# Side-chain swaps in an antibody Fv against a KTSC domain-containing protein

The target was a KTSC domain-containing protein.

Target sequence: MAIKSEKIKGKLIINEYDSSNLKYSEYDTTTQELVMEFKKGGKYSYSGVPLKEFTKMRMAESQGSYFSKNISKNYKYKKLS

Starting Fv, numbered sequentially along each chain: VH: QVQLVQSGAEVKKPGSSVKVSCKSSGGIFNRYTISWVRQAPGQGLDWMGGIIIKLNAAAYAQKFQGRVTISADIFSNTAYMELNSLTSEDTAVYFCARGNTENYYIPLDVWGQGTTVTVSS VL: QSALTQPPAVSGTPGQRVTISCSGSDSNKGLPNVNWYQQFPGTAPKLLIYSNNKRPSVVPDRFSGSKSGTSASLAISGLQSEDEAEYYCAAGAFLFGYEVFGGGTQLTVL

Backbone model:
Amino acid sequence: MAIKSEKIKGKLIINEYDSSNLKYSEYDTTTQELVMEFKKGGKYSYSGVPLKEFTKMRMAESQGSYFSKNISKNYKYKKLS
Amino acid sequence: QVQLVQSGAEVKKPGSSVKVSCKSSGGIFNRYTISWVRQAPGQGLDWMGGIIIKLNAAAYAQKFQGRVTISADIFSNTAYMELNSLTSEDTAVYFCARGNTENYYIPLDVWGQGTTVTVSS
Amino acid sequence: QSALTQPPAVSGTPGQRVTISCSGSDSNKGLPNVNWYQQFPGTAPKLLIYSNNKRPSVVPDRFSGSKSGTSASLAISGLQSEDEAEYYCAAGAFLFGYEVFGGGTQLTVL
């Protein structure tokens, strides 16, 4: 698994993923909001994700596995679409 | 034309620290990442860590976590790498290199000349 | 380390086309984006290829990159004596400039 692309737009870190589960994310470095879009559909906002945690996910061997274990279960979220 | 110029060679004793500078000219420093990559004699390239200048946010390779600090000064367009608790295994050439983050990430496209750090007793 | 395997050495004669392979071993999902660097003795590496097959404008078009599944390749056509150097593949597309480097391949021009 790998990050397909990565760019900075203002305060946002924007990623596309080469993953069976993850498609796209936007991370706001000032609000610590992580918006994750999944390949099967669904777009979710996760609150209070520290930059250190998001960085660990991006540097992980599997971003999807790291997300499932360490982020999706440990931070408040809401469905956006 | 972007250039990265590093500080000069250093000879250090075991247990001490070294701080290498990397000064940028000819570009928009705030739009870079600066990475530090080392190369021990006769060995390959080993990524140590990097900093997103705009965010003042650093990340480190696991093997250097806790011993390395990467920072930047936007007023002098200079990045720094400080490595603590030196051993002879830290003898290497230390490079800084730029990543451009404007659109798609262009990896390490400009490199400093390298700084030789020798750790000996 | 690492997850990227390169042959330690390759050789060729002037005018030939040579290839240098780079293989990932840690993933069922194929290689991430691959970059290639050239390094002459006593100098800093130079970016040759990024994002698998993109070439900076200052790099001659006789250098090309490709990726298929779990492997990537650097090709050098019209080999010249000045191409004798160490070549590194690297996997990365990370914001901090994070790169996992292969072990390097020494190209000798006979």
């Amino acid at each position: 698994m790998a990050i397909k692309s990565e760019k900075i737009k203002g305060k946002l870190i924007i990623n596309e993923y080469d993953s069976s589960n993850l498609k796209y994310s936007e991370y706001d470095t000032t609000t610590q909001e992580l918006v994750m879009e999944f390949k099967k559909g669904g777009k979710y906002s996760y609150s209070g994700v520290p930059l250190k945690e998001f960085t660990k996910m991006r540097m992980a061997e599997s971003q999807g596995s790291y997300f499932s274990k360490n982020i999706s279960k440990n931070y408040k979220y809401k469905k956006l679409s | 034309q972007v250039q990265l110029v590093q500080s000069g060679a250093e000879v250090k004793k075991p247990g001490s620290s070294v701080k290498v500078s990397c000064k940028s000219s000819g570009g928009i420093f705030n739009r870079y990442t600066i990475s530090w990559v080392r190369q021990a004699p006769g060995q390959g390239l080993d990524w140590m860590g990097g900093i997103i200048i705009k965010l003042n946010a650093a990340a480190y390779a696991q093997k250097f976590q806790g011993r390395v600090t990467i920072s930047a000064d936007i007023f002098s367009n200079t990045a720094y790498m400080e490595l603590n608790s030196l051993t002879s295994e830290d003898t290497a050439v230390y490079f800084c290199a730029r990543g451009n983050t404007e659109n798609y990430y262009i990896p390490l496209d400009v490199w400093g000349q390298g700084t030789t750090v020798t750790v000996s007793s | 380390q690492s997850a990227l395997t390169q042959p330690p050495a390759v050789s060729g004669t002037p005018g030939q086309r040579v290839t240098i392979s780079c293989s990932g071993s840690d993933s069922n999902k194929g290689l991430p984006n691959v970059n290639w660097y050239q390094q002459f003795p006593g100098t800093a590496p130079k970016l040759l290829i990024y994002s698998n097959n993109k070439r900076p404008s200052v790099v001659p078009d006789r250098f090309s990159g490709s990726k298929s599944g779990t492997s990537a390749s650097l090709a050098i056509s019209g080999l010249q004596s000045e191409d004798e150097a160490e070549y590194y593949c690297a996997a990365g597309a990370f914001l901090f400039g994070y790169e996992v480097f292969g072990g390097g391949t020494q190209l000798t021009v006979l």

Every structure and outcome here was predicted by computation, and no binding was measured.

## Round 1: VH K54L, T101I, Y104T and VL F96S

Combining VH K54L, T101I and Y104T with VL F96S decreased predicted affinity. The swaps removed two aromatic rings and a positive charge, but neither this variant nor the starting Fv could be placed reliably on the target, so contacts offered no explanation. The starting Fv remained the current lead.

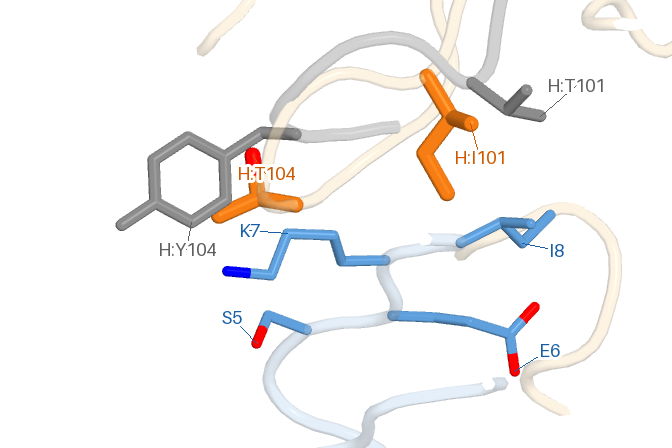
VH Y104T and T101I, with old side chains gray, new ones orange, and target S5, E6, K7 and I8 blue. In every panel, a dashed line is a polar contact in that particular model; the text counts only contacts that most of the models share.

## Round 2: VH I52P, Y105R and VL F94Y, F96Y

With VH I52P and Y105R alongside VL F94Y and F96Y, computed binding went down. Proline restricts the backbone, arginine adds charge and tyrosine adds a hydroxyl, but without a dependable complex none could be tied to the loss. All four were dropped.

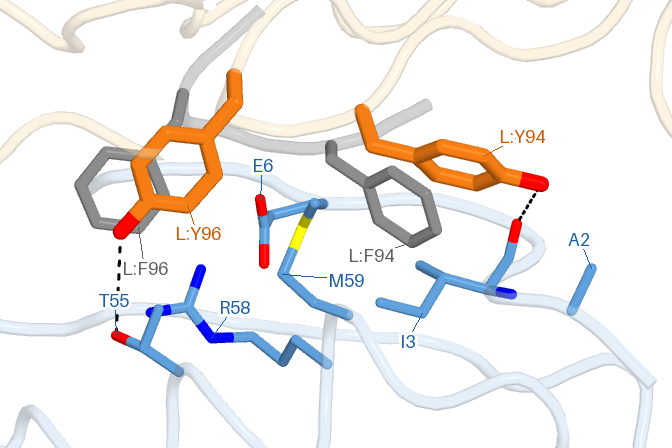
VL F94Y and F96Y with target I3, E6, T55, R58 and M59.

## Round 3: VL L95Y

The single swap VL L95Y decreased predicted affinity and was discarded. The binding mode remained uncertain, although the result suggested that this CDR-L3 position suited leucine better than a larger aromatic ring.

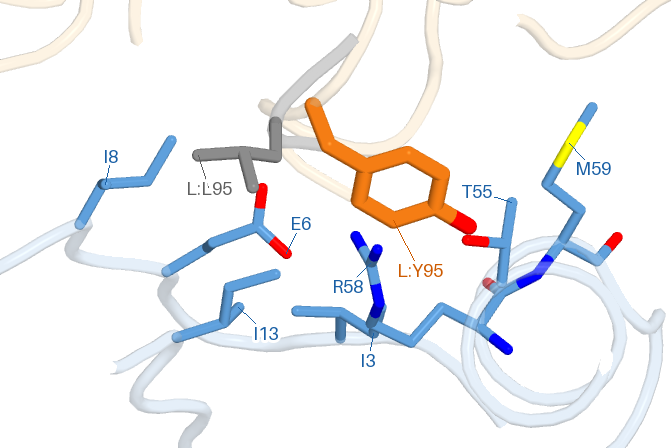
VL L95Y with target E6, I8, I13 and R58.

## Round 4: VH Y104M

After VH Y104M, computed binding went up sharply, and the variant became the current lead. The Fv now took a defined position, with VH M104 in CDR-H3 resting against target S5 and E6. Flexible methionine may have fitted beside this polar strand where a rigid tyrosine ring could not.

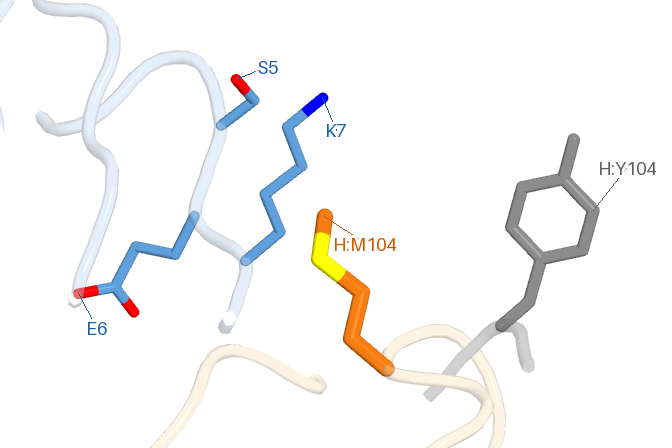
VH Y104M with target S5, E6 and K7, the old binder superimposed on the new pose.

## Round 5: VH L55F, A58H and VL K29I, F94W

Introducing VH L55F and A58H with VL K29I and F94W greatly decreased predicted affinity. In the current lead, VH L55 nestled against target I8, K11 and I13, and VH A58 made a backbone hydrogen bond to target T55. The two VL residues made only glancing contacts.

The variant had no reliable placement and was set aside. Larger rings may have crowded the interface, though no single swap was isolated.

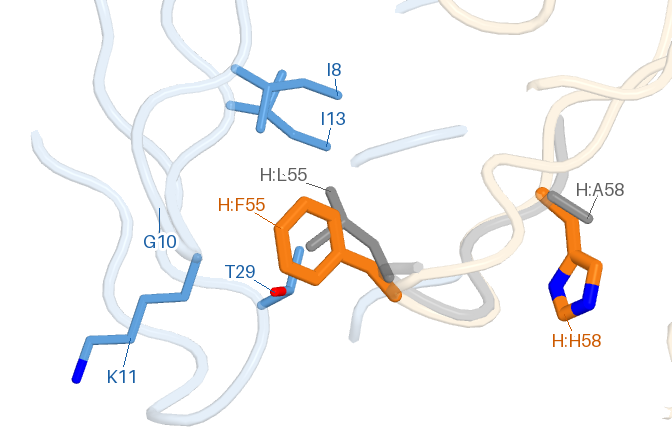
VH L55F and A58H superimposed on the earlier pose, with target I8, K11, I13 and T29.

## Round 6: VH I28T

VH I28T left computed binding essentially unchanged and was not retained. Neither isoleucine nor threonine at this CDR-H1 position made lasting contact with the target, which probably explained why the added polarity mattered little.

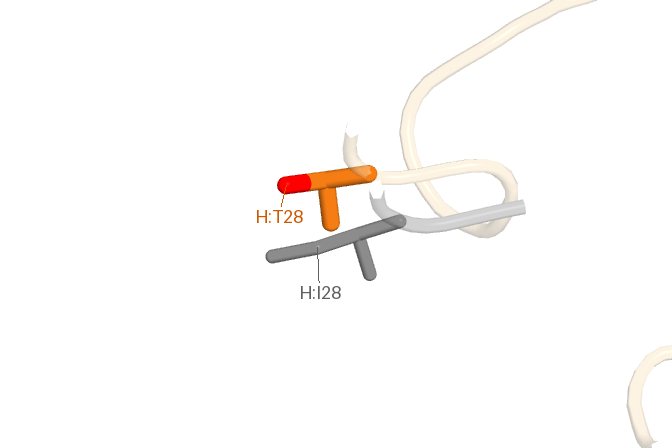
VH I28T, with no target residue near enough to draw.

## Round 7: VH I52L, L55V and VL Y98R

When VH I52L and L55V were joined by VL Y98R, predicted affinity decreased steeply, and the current lead stood. VH I52 and L55 had both leaned on target I8, while VL Y98 had lain against target M59. The variant lost its defined orientation. Valine may have been too short to replace leucine, and arginine a poor partner for nonpolar methionine.

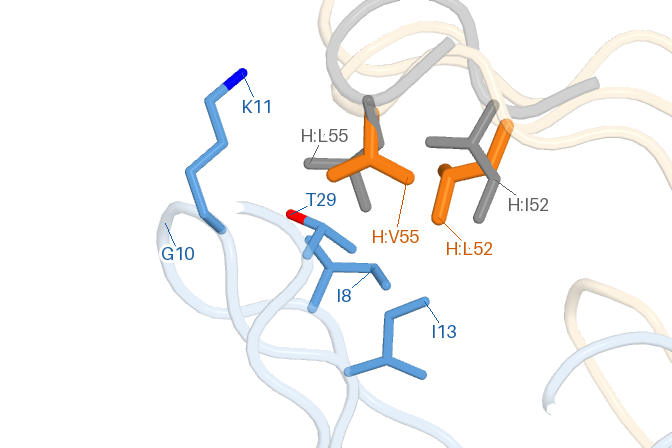
VH L55V and I52L with target I8, K11 and I13.

## Round 8: VH N56D, M104S and VL P32N, F94G

With VH N56D and M104S plus VL P32N and F94G, computed binding went up, and all four entered the current lead. VH S104 only grazed target E6 and K7, giving up the methionine's packing. VL G94 kept faint contacts with target E6 and R58 but lost that with I3. VH position 56 still brushed target L51, and VL position 32 still had no lasting contact.

The gains appeared nearby: VL A93 formed a backbone hydrogen bond to target R58, and VL F96 packed against the same arginine. Glycine may have let CDR-L3 settle closer, although it was not tested alone. Since methionine proved dispensable, the gain in round 4 may have owed more to removing tyrosine.

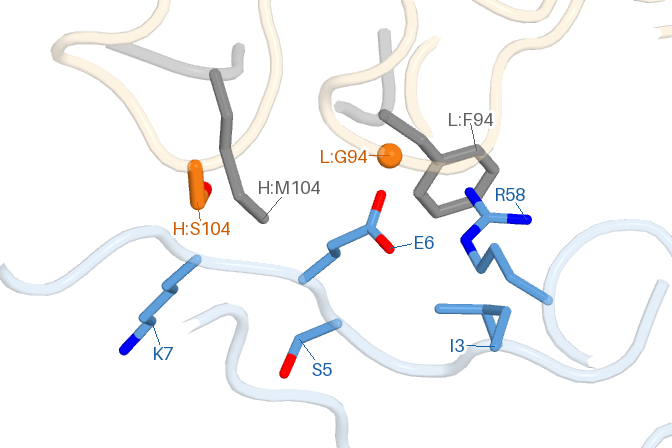
VL F94G and VH M104S with target I3, S5, E6, K7 and R58.

## Round 9: VH L55N, A57P and VL L95I

VH L55N and A57P, together with VL L95I, caused a large decrease in predicted affinity and were dropped. VH L55 had covered target I8, K11 and I13, and VH A57 had met target L51. VL L95 had lain along target E6, K7 and I8, with a backbone hydrogen bond to E6.

No dependable complex remained. Polar asparagine was plausibly a poor match for two isoleucines, while proline and β-branched isoleucine could each have distorted a contact loop.

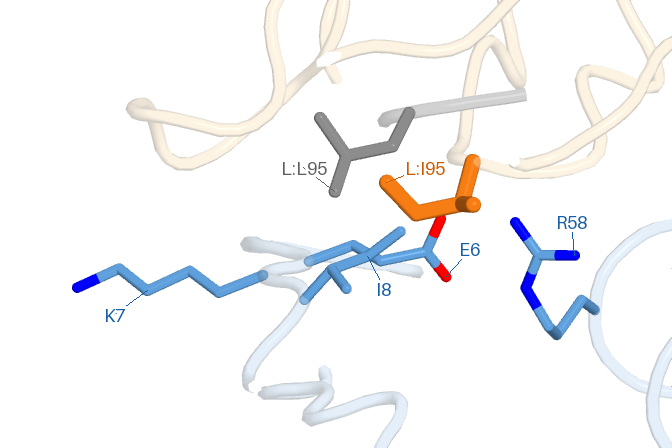
VL L95I with target E6, K7, I8 and R58.

## Round 10: VH L55V and VL G94N, Y98R

On combining VH L55V with VL G94N and Y98R, computed binding went far down, leaving the current lead in place. As in round 7, which shared two of these swaps, the Fv could no longer be positioned reliably. The recurrence pointed to lost packing around target I8 or M59 without separating the two. Replacing VL G94, near target E6 and R58, may also have contributed.

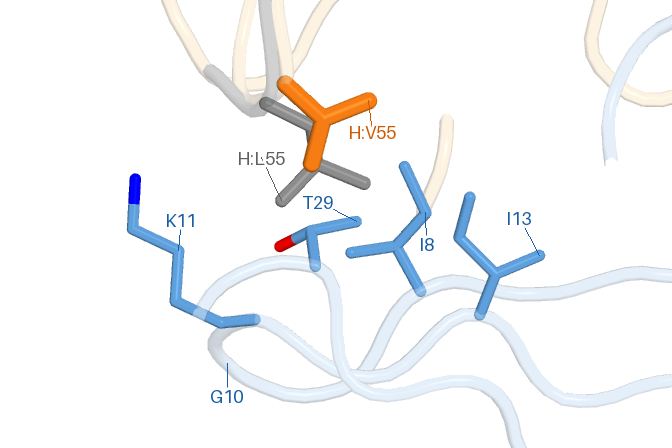
VH L55V with target I8, G10, K11 and I13.

## Round 11: VH I52Q, A58N and VL F96E, Y98F

The set VH I52Q and A58N with VL F96E and Y98F decreased predicted affinity greatly and was not kept. VH I52 had contacted target I8, VH A58 had skimmed T55, and VL Y98 had met M59. VL F96 had rested against target E6, T55 and R58.

The variant's binding mode was unresolved. Glutamate in place of VL F96 removed a broad packing surface and may have been repelled by target E6, despite the nearby arginine.

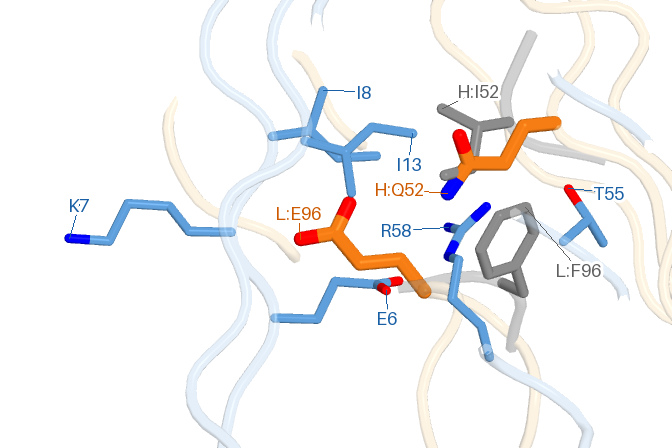
VL F96E and VH I52Q with target E6, I8, T55 and R58.

## Round 12: VH K54P and VL N32P, G94F, L95I

Following VH K54P and VL N32P, G94F and L95I, computed binding went down steeply, and the current lead held. VL I95 still met target E6 but lacked the leucine's backbone hydrogen bond and its packing against K7 and I8. The other three new residues made only marginal contacts.

The Fv shifted, gaining a hydrogen bond from VL S2 to target E61 but losing the one from VL A93 to R58, as well as the contact of VH A59 with T55. The reshaped CDR-L3 seemed to fit the target strand less well.

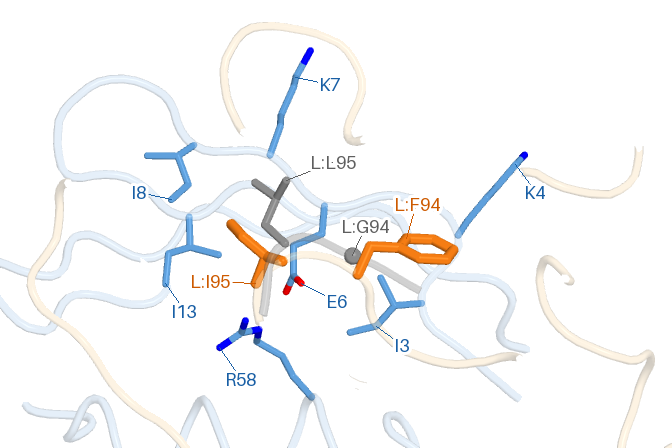
VL L95I and G94F with target I3, K4, E6, K7 and I8.

## Round 13: VH I28T

Tried on the newer background, VH I28T left predicted affinity about level and was not adopted. Again, neither side chain engaged the target steadily.

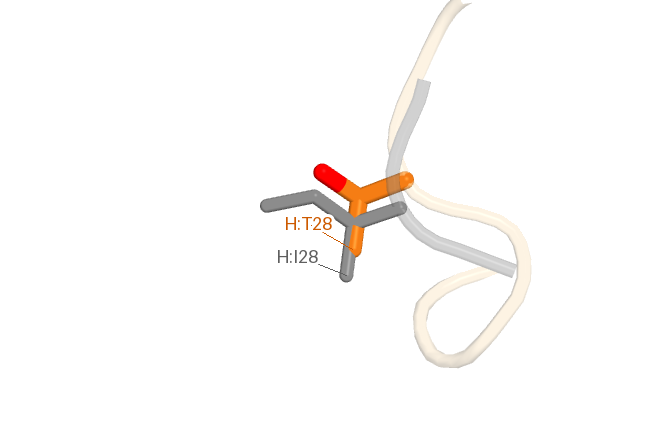
VH I28T, with no target residue within drawing range.

## Round 14: VH A59S, T101E, S104T

VH A59S, T101E and S104T sent computed binding sharply down and were discarded. VH S59 preserved the alanine's contacts with target T55 and M59. However, VH E101 lost the threonine's packing against target I8, and VH T104 lost the serine's light contacts with E6 and K7. Placing a charge beside nonpolar I8 was a plausible cause, though not an isolated one.

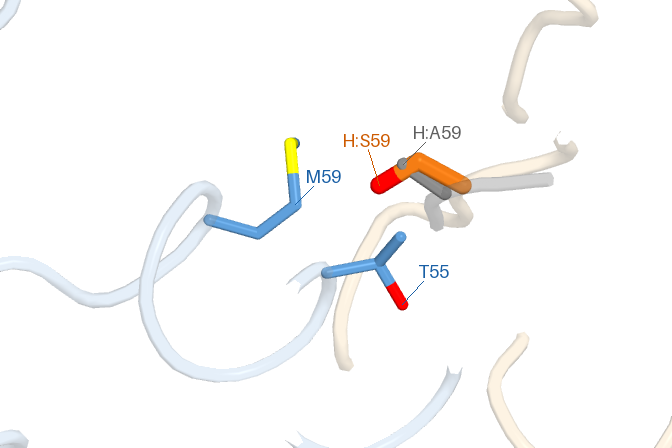
VH A59S with target T55 and M59.

## Round 15: VH D56I, G99K and VL A93M

With VH D56I and G99K plus VL A93M, predicted affinity increased, making this variant the current lead. VL M93 packed against target K4, while the alanine's backbone hydrogen bond to target R58 disappeared. Methionine can lie along the hydrocarbon stem of a lysine, which may have repaid that loss.

VH I56 only brushed target L51, as aspartate had, and VH position 99 had no persistent contact before or after. Both VH swaps made the net charge more positive, however, so the methionine could not take sole credit.

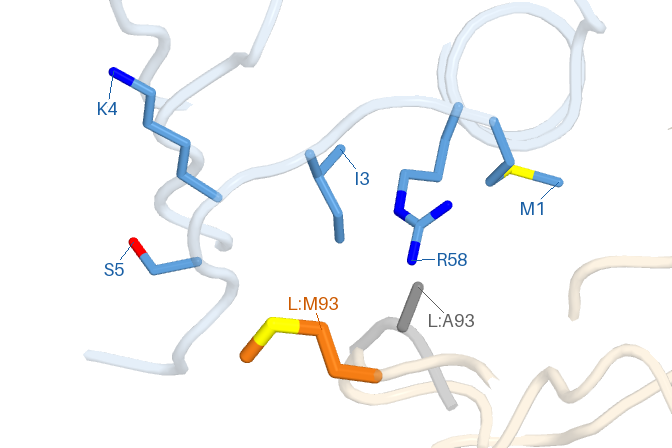
VL A93M with target I3, K4, S5 and R58.

## Round 16: VH L55I, A57N and VL G94F, F96I

Pairing VH L55I and A57N with VL G94F and F96I greatly decreased predicted affinity, and none was kept. VH N57 added hydrogen bonds to target T55 and R58, and VL F94 packed against target I3. Yet VH I55 lost target K11, and VL I96 merely grazed E6 and M59 where phenylalanine had pressed against E6 and R58. VH A59 also lost its packing with target T55, and VH T101 with I8. The new contacts apparently could not offset these losses.

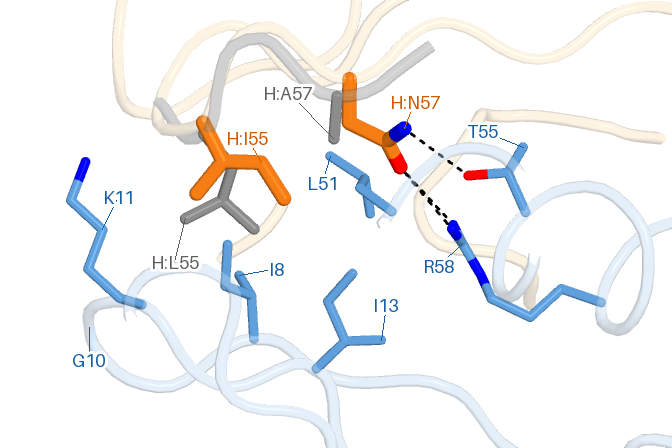
VH L55I and A57N with target I8, K11, I13, L51, T55 and R58.

## The final design

The best design came from round 15, with predicted affinity far above that of the start. It carried VH N56I, G99K and Y104S, and VL P32N, A93M and F94G.

Final Fv: VH: QVQLVQSGAEVKKPGSSVKVSCKSSGGIFNRYTISWVRQAPGQGLDWMGGIIIKLIAAAYAQKFQGRVTISADIFSNTAYMELNSLTSEDTAVYFCARKNTENSYIPLDVWGQGTTVTVSS VL: QSALTQPPAVSGTPGQRVTISCSGSDSNKGLNNVNWYQQFPGTAPKLLIYSNNKRPSVVPDRFSGSKSGTSASLAISGLQSEDEAEYYCAAGMGLFGYEVFGGGTQLTVL

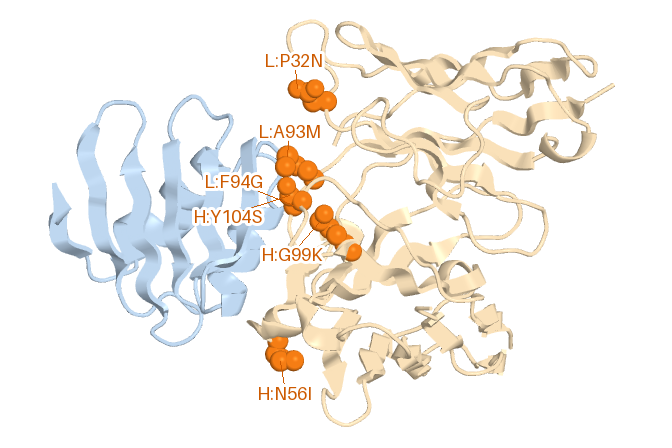
The final complex, with the target pale blue, the binder pale orange and side chains differing from the start as orange spheres.

## What this target wants from a binder

The predictions favored largely nonpolar packing across two surfaces. On the target's strands and adjoining loop, VH L55 covered I8, K11 and I13, VH T101 met I8, and VL M93 reached K4. VL L95 followed target E6 to I8, with a backbone hydrogen bond to E6. On the helical surface, small VH A57 and A59 fitted against target L51, T55 and M59. Aromatic VH W47 and VL Y98 met target M59, while VL F96 bridged E6 and R58. VL Q1 added a backbone hydrogen bond to target E61.

The models favored leucine at VH 55 and VL 95, and accommodated small residues at VH 104 and VL 94. They disfavored variants that replaced either leucine, even with isoleucine, put proline into CDR-H2, or brought charge to VH 101, VL 96 or VL 98. Most of those swaps came in groups, so their individual costs remained inferences.